# Shaping a minibinder against a KTSC domain

A tryptophan sits on a strand of our target, a KTSC domain-containing protein from Hyphomicrobiales, with the glutamates of a helix nearby. A 67-residue minibinder lays its first strand alongside, backbone to backbone, and rests its helix on the target's sheet.

Target sequence: MADLLPEIEHSPLCGRVTRDDETVDVQIYRMANDDASWSLEVTDADGGSTVWTELFDTDQAAYAEFFRTLESEGIACFRQAPADAHLH

Starting binder: QKDRLAFEIEEDEENGKLRVYVYRVRYNKKKGKYEYEFIAEYFFDKDSPENNRPGIIRYILMKLKLQ

Predicted complex (target, then binder):
Amino acid sequence: MADLLPEIEHSPLCGRVTRDDETVDVQIYRMANDDASWSLEVTDADGGSTVWTELFDTDQAAYAEFFRTLESEGIACFRQAPADAHLH
Amino acid sequence: QKDRLAFEIEEDEENGKLRVYVYRVRYNKKKGKYEYEFIAEYFFDKDSPENNRPGIIRYILMKLKLQ
Repeated sequence: MADLLPEIEHSPLCGRVTRDDETVDVQIYRMANDDASWSLEVTDADGGSTVWTELFDTDQAAYAEFFRTLESEGIACFRQAPADAHLH
Repeated sequence: QKDRLAFEIEEDEENGKLRVYVYRVRYNKKKGKYEYEFIAEYFFDKDSPENNRPGIIRYILMKLKLQ
């Protein structure tokens, strides 16, 4: 049976970023054969992640959005808060 | 402003499943803090090779796009 999920291509721009003693893992990836569809995912130390609903035309544009968010909102905006939320 | 979702993935080792919680992330300007609204919960087979983290996330994004 052919694969139901396309192969994932990770950008070389993926990496860990540390600010104010907090570290997040920046993941930028696209589905194979989909040139202008980069996802941006930022994972905190506890394994929760923030994912933009928008896809980016280039991996550089995705990283620029991560950096813009980091500089304007601070790294704490990526801290895992959903554990609290689903206990309601 | 660009919309973001929060994902929390938990392993259910007893049943070999991944449990995925999805929240909408919104900034509340009046309170100066982020708020998280639960949207959905999904389950995936932990041991299936197609159920890698990026694949799961892209699948869920596709499903929620229809909302």

Nobody has measured binding here; both structures and outcomes are computed predictions. Each step applies script-chosen mutations to the current lead, the best binder so far.

## Step 1: Glu50→Asp

The binder's loop residue Glu50 rests against target Leu5. How does binding shift, if at all, with Glu50→Asp?

Prediction: It doesn't shift appreciably, and the starting design remains the current lead. The shorter aspartate only grazes target Leu5, suggesting that this contact contributes little.

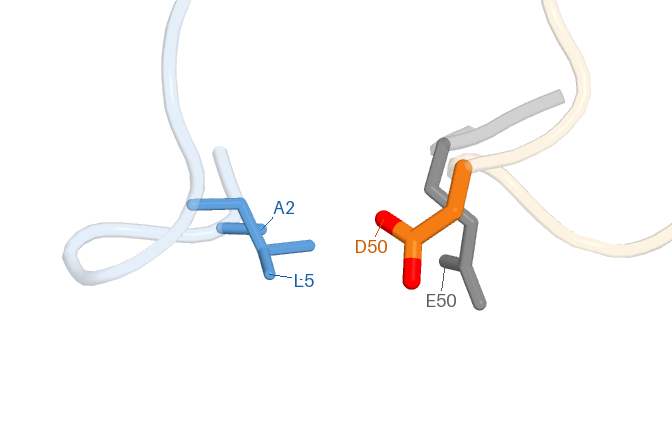
Glu50→Asp near target Ala2 and Leu5, with the old side chain gray, the new one orange and target residues blue. Only one of the repeated predictions is pictured each time, with dashes for its possible hydrogen bonds; the text follows the consensus of the predictions, so the two can differ.

## Step 2: Arg4→Leu, Phe7→Val, Tyr23→Phe, Arg58→Val

On the binder's strands, Arg4 forms a salt bridge with target Glu73, Phe7 covers target Val51, and Tyr23 hydrogen-bonds to target Pro82 and His86. Helix residue Arg58 bonds to target Ser37 and Ser39. Would skipping these mutations mean missing a better binder?

Prediction: No, binding declines. Val7 keeps its predecessor's contacts, but the salt bridge and those hydrogen bonds vanish. Stripping away polar groups probably costs more than Val58's hydrophobic contacts return.

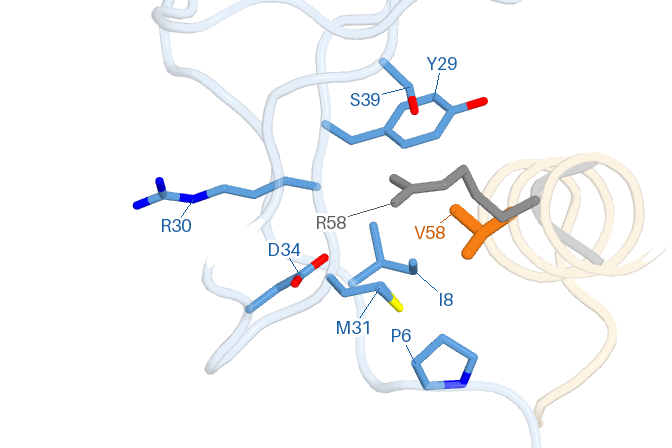
Arg58→Val among target Pro6, Ile8, Tyr29, Met31 and Ser39.

## Step 3: Arg4→Ile, Tyr36→Phe, Ile57→Val

Besides its salt bridge, binder Arg4 lies across target Thr50 and Trp52. Tyr36, on the third strand, meets target Ala81, and helix residue Ile57 meets target Glu41 and Val51. Do these mutations compromise binding?

Prediction: Yes, binding is compromised. Ile4 retains only target Trp52 and Val57 only target Val51, while Phe36 adds target Gln80. The shorter reach at positions 4 and 57 is a plausible cause.

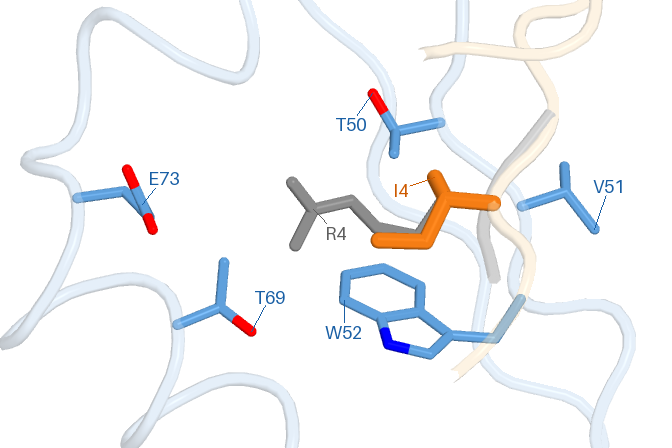
Arg4→Ile beside target Thr50, Trp52 and Glu73.

## Step 4: Tyr23→Gln, Glu50→Phe, Ile57→Trp

Binder Tyr23 nestles against target Pro82, Ala85 and His86. Glu50 touches target Leu5, and Ile57 target Glu41 and Val51. How does this variant compare with the current lead?

Prediction: It underperforms by a wide margin. Gln23 gives up the tyrosine's contacts, Phe50 finds no new partner, and Trp57 keeps only target Val51. A looser hold on the target's tail or the tryptophan's bulk could be responsible.

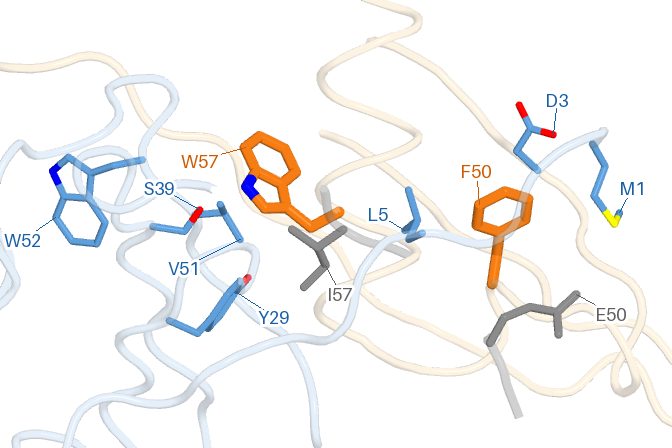
Ile57→Trp and Glu50→Phe with target Leu5, Tyr29 and Val51.

## Step 5: Lys2→Pro, Tyr36→Phe, Gly55→Tyr

In the binder's opening loop, Lys2 touches target Trp52, Phe56 and Glu65 and pairs with target Glu54. Tyr36 meets target Ala81, while helix residue Gly55 has no lasting partner. Is this combination neutral for binding?

Prediction: No, it's beneficial, and it becomes the current lead. Tyr55 settles against target Leu5, Pro6, Ile8 and Met31 and hydrogen-bonds to the backbone of target Glu7. Pro2 trades the lysine's contacts for a backbone bond to target Thr53, and Phe36 moves to target Gln80. Covering a hydrophobic patch with a ring is an appealing explanation, though the mutations share the credit.

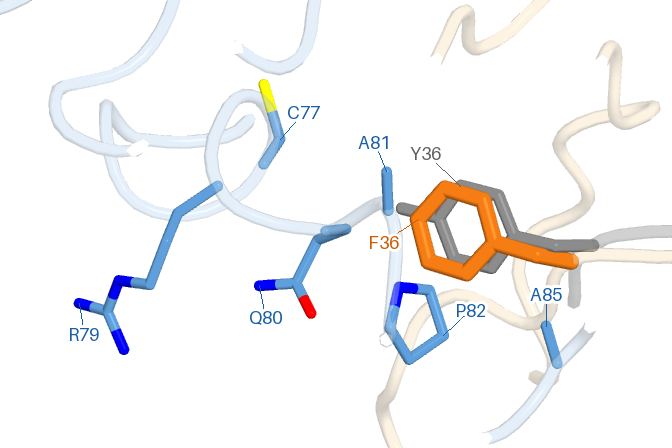
Tyr36→Phe near target Arg79, Gln80 and Ala81.

## Step 6: Asn52→Met

Binder Asn52, in the loop before the helix, only brushes target Pro6 and Ile8. Which way, if any, does Asn52→Met move binding?

Prediction: It moves upward, and the mutation joins the current lead. Met52 has no persistent target contact, so the effect may be indirect. Nearby, binder Tyr55 gains a bond to the backbone of target Pro6, but other contacts disappear, leaving the gain largely unexplained.

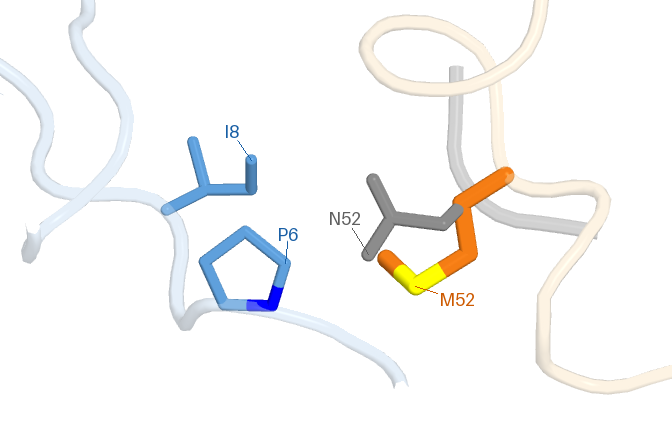
Asn52→Met with target Pro6 and Ile8.

## Step 7: Phe7→Tyr, Tyr21→Trp, Tyr23→Glu, Phe38→Tyr

Across the binder's sheet, Phe7 covers target Val51, Tyr21 and Phe38 lean on target His88, and Tyr23 now just skims the target's tail. Would dropping this set mean losing a better binder?

Prediction: No, drop it; binding weakens. Tyr7 adds a hydrogen bond to target Glu41, but Trp21 and Tyr38 both let go of target His88. That loss may outweigh the new bond.

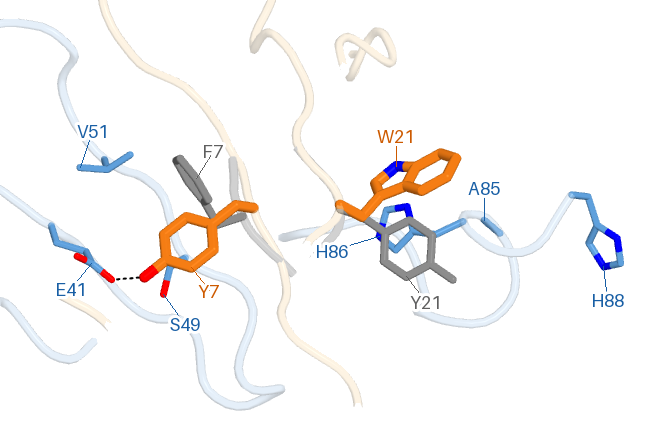
Phe7→Tyr and Tyr21→Trp with target Glu41, Val51, His86 and His88.

## Step 8: Asp3→Leu, Leu5→Asn, Phe36→Leu, Glu50→Tyr

Binder Asp3 and Leu5 pair through their backbones with target Thr53 and Val51. Phe36 lies against target Arg79 and Gln80, and Glu50 against target Leu5. Does binding suffer?

Prediction: Yes, severely. The backbone pairing survives, and Asn5 even bonds to target Thr53, but binder Pro2, Leu66 and Gln67 all release that threonine. Leu36 also loses target Arg79. A polar side chain at binder position 5 may unsettle its neighbors, although it isn't tested alone.

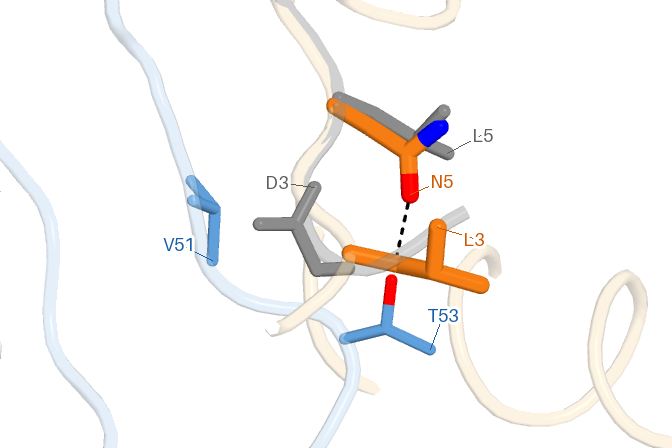
Leu5→Asn and Asp3→Leu alongside target Val51 and Thr53.

## Step 9: Glu8→Gln, Glu11→Pro, Tyr21→Phe, Asp45→Val

These are all strand positions. Binder Glu8 grazes target Asp46, Gly48 and Gln80, and Tyr21 touches target His86 and His88. The binder's Glu11 and Asp45 have no regular target partner. How does the variant measure up to the current lead?

Prediction: It falls short. Gln8 behaves like the glutamate, Phe21 loses target His88, and Pro11 and Val45 stay off the interface. Proline lacks a backbone hydrogen-bond donor, so some of the cost may lie within the binder's own sheet.

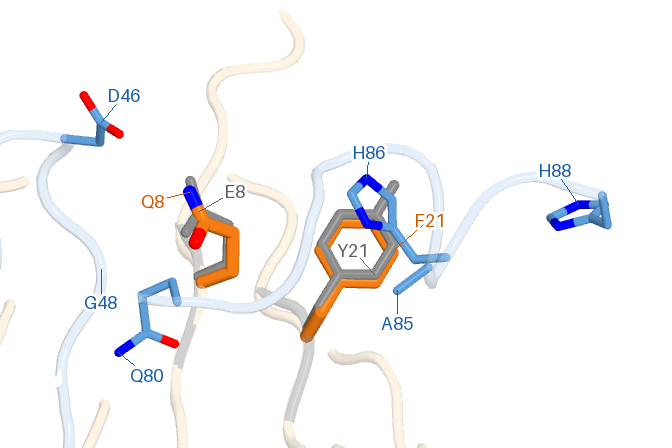
Glu8→Gln and Tyr21→Phe with target Asp46, Gly48, Gln80, His86 and His88.

## Step 10: Tyr21→Phe, Phe36→Tyr, Asp47→Asn, Glu50→Ser

Binder Tyr21 meets target His86 and His88, Phe36 target Arg79 and Gln80, and Glu50 target Leu5. Loop residue Asp47 stays clear of the target. Is this set neutral?

Prediction: No, it's detrimental. Phe21 disengages, Tyr36 slides to target Ala81 and Pro82, Ser50 keeps its contact, and Asn47 makes none. Every variant replacing Tyr21 so far loses target His88, hinting that the hydroxyl helps position the target's tail.

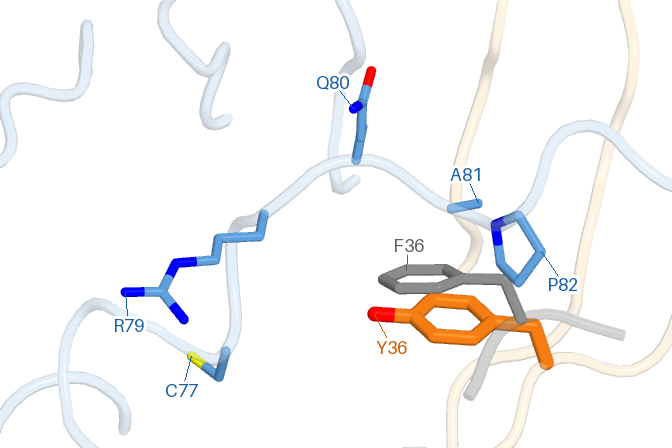
Phe36→Tyr near target Arg79, Gln80, Ala81 and Pro82.

## Step 11: Arg4→Leu

Binder Arg4 stretches over target Thr50 and Trp52 to pair with target Glu73. How does binding shift with Arg4→Leu alone?

Prediction: It shifts downward. Leucine still covers the threonine and tryptophan but cannot form the salt bridge. Since this is the only mutation, the missing charge is the likely cause, consistent with steps 2 and 3.

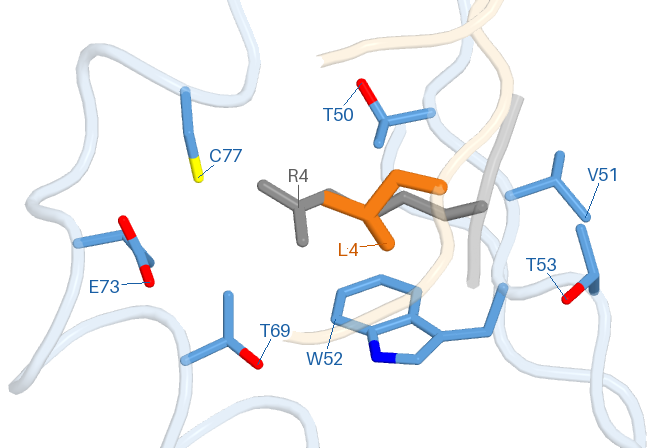
Arg4→Leu beside target Thr50, Trp52 and Glu73.

## Step 12: Gln1→Ser, Asp3→Lys, Ala6→Gly, Glu8→Gln

Binder Asp3 holds target Thr53 through its backbone but places a negative charge near target Glu65. Ala6 and Glu8 touch the target only lightly, and Gln1 has no stable contact. Would passing on these mutations mean missing a better binder?

Prediction: Yes, keep them; the variant binds better and becomes the current lead. Lys3 forms a salt bridge with target Glu65, despite sitting near target Arg68, and Gln8 bonds to the backbone of target Gly48. Ser1 and Gly6 add no contacts. Turning repulsion into attraction plausibly helps, though no mutation is isolated.

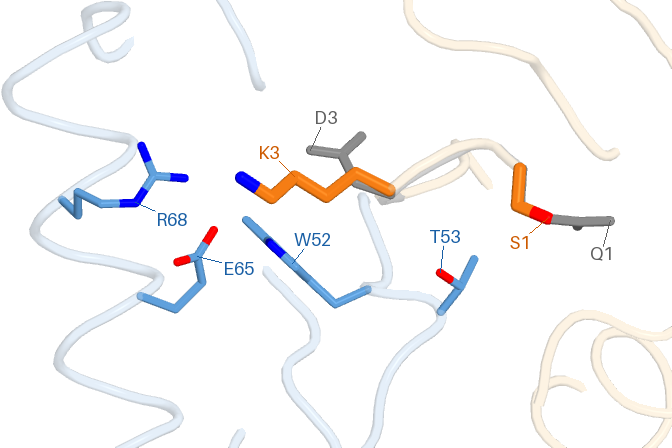
Asp3→Lys and Gln1→Ser with target Trp52, Thr53, Glu65 and Arg68.

## Step 13: Phe36→Tyr

Binder Phe36 rests on target Arg79 and Gln80. Does restoring tyrosine compromise binding?

Prediction: No, binding is about the same, and the current lead keeps Phe36. Tyr36 preserves the packing and adds hydrogen bonds to target Thr50 and the backbone of target Cys77. These may merely repay the cost of taking the hydroxyl out of water.

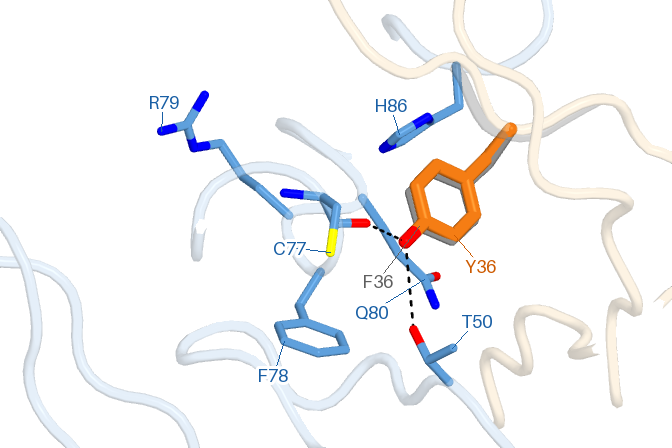
Phe36→Tyr among target Thr50, Cys77, Arg79 and Gln80.

## Step 14: Pro2→Thr, Gln8→Tyr, Val25→Ile, Glu50→Trp

Binder Pro2 bonds to target Thr53, and Gln8 to target Gly48. Val25, on the second strand, skims target Cys77, and Glu50 touches target Leu5. How does this variant fare against the current lead?

Prediction: It underperforms. Thr2 keeps the backbone bond, Ile25 grazes target Thr50, and Trp50 spreads over target Leu4 to Pro6. Tyr8 reaches target Gly47 and His86 but forfeits the glutamine's hydrogen bond, a loss the extra packing may not offset.

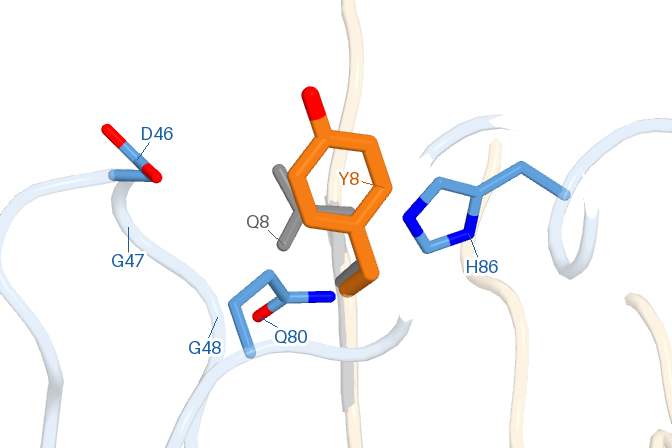
Gln8→Tyr near target Gly47, Gly48 and His86.

## Step 15: Lys3→Gly, Phe7→Gln, Phe36→Asp, Arg53→Lys

Binder Lys3 pairs with target Glu65, Phe7 covers target Val51, and Phe36 meets target Arg79 and Gln80. From the helix, Arg53 pairs with target Glu41 and hydrogen-bonds to target Gly47 and Ser49. Are these mutations neutral?

Prediction: No, they're strongly detrimental. Gly3 and Gln7 keep only backbone bonds, Asp36 moves to target His86, and Lys53 retains the salt bridge without arginine's other bonds. Backbone pairing apparently cannot make up for so much lost side-chain support.

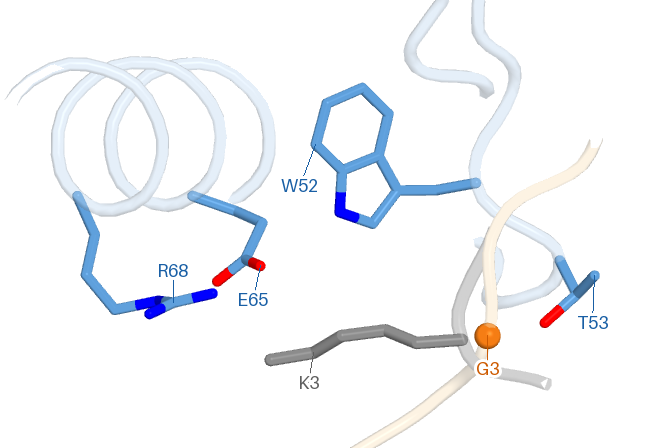
Lys3→Gly with target Trp52, Thr53, Glu65 and Arg68.

## Step 16: Phe7→Arg, Phe38→Arg, Glu50→Ser, Leu66→Phe

Binder Phe7, Phe38 and Glu50 touch target Val51, His88 and Leu5, respectively, and loop residue Leu66 touches target Thr53. Does binding shift with these mutations?

Prediction: It shifts sharply downward. Arg7 leaves target Val51 and pairs with target Glu41, while binder Arg53 loses that same salt bridge. Arg38 and Ser50 disengage, and Phe66 keeps its contact. Competition between arginines for one glutamate may be part of the damage.

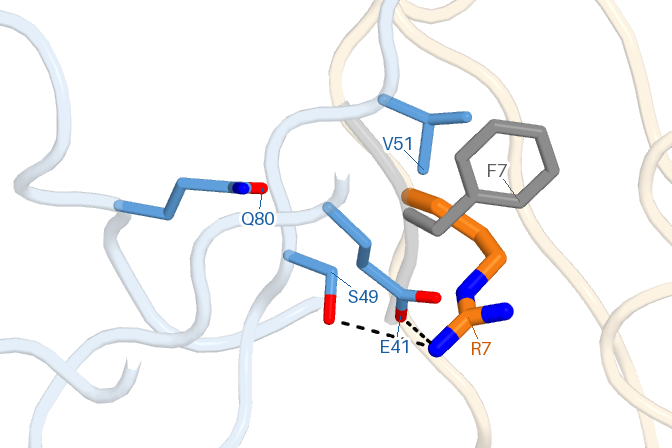
Phe7→Arg with target Glu41, Ser49, Val51 and Gln80.

## What this target wants

The best design comes from step 12 and is predicted to bind far better than the start. It carries Lys2→Pro, Tyr36→Phe and Gly55→Tyr, then Asn52→Met, then Gln1→Ser, Asp3→Lys, Ala6→Gly and Glu8→Gln.

Final binder: SPKRLGFQIEEDEENGKLRVYVYRVRYNKKKGKYEFEFIAEYFFDKDSPENMRPYIIRYILMKLKLQ

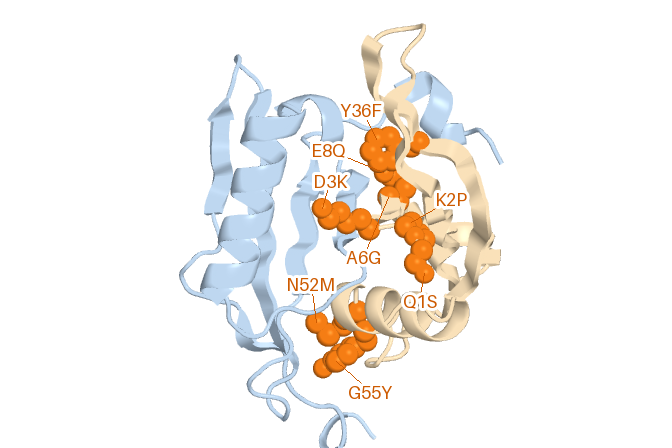
The final complex, with the target pale blue, the binder pale orange and side chains that differ from the start as orange spheres.

The predictions favor a binder whose positions 3, 5 and 7 pair backbones with target Thr53, Val51 and Ser49, supported by suitable side chains. Positive charges at binder positions 3 and 4 complement target Glu65 and Glu73, with the clearest evidence for Arg4. The favored strand also keeps a hydrophobic Leu5, sets Phe7 over target Val51 and offers Gln8 as a hydrogen-bond partner.

On the binder's helix, they favor arginines at 53 and 58 for the target's Glu41 and serines, isoleucine at 57, and tyrosine at 55 on the hydrophobic patch. Met52 helps for unclear reasons. Facing the target's tail, they favor binder Tyr21, Phe38 and either phenylalanine or tyrosine at 36.

The models argue against swapping the interface arginines for hydrophobic residues, replacing contact rings with charged side chains, or crowding another arginine toward target Glu41. Most of these preferences come from grouped mutations, so they remain tentative for any single position.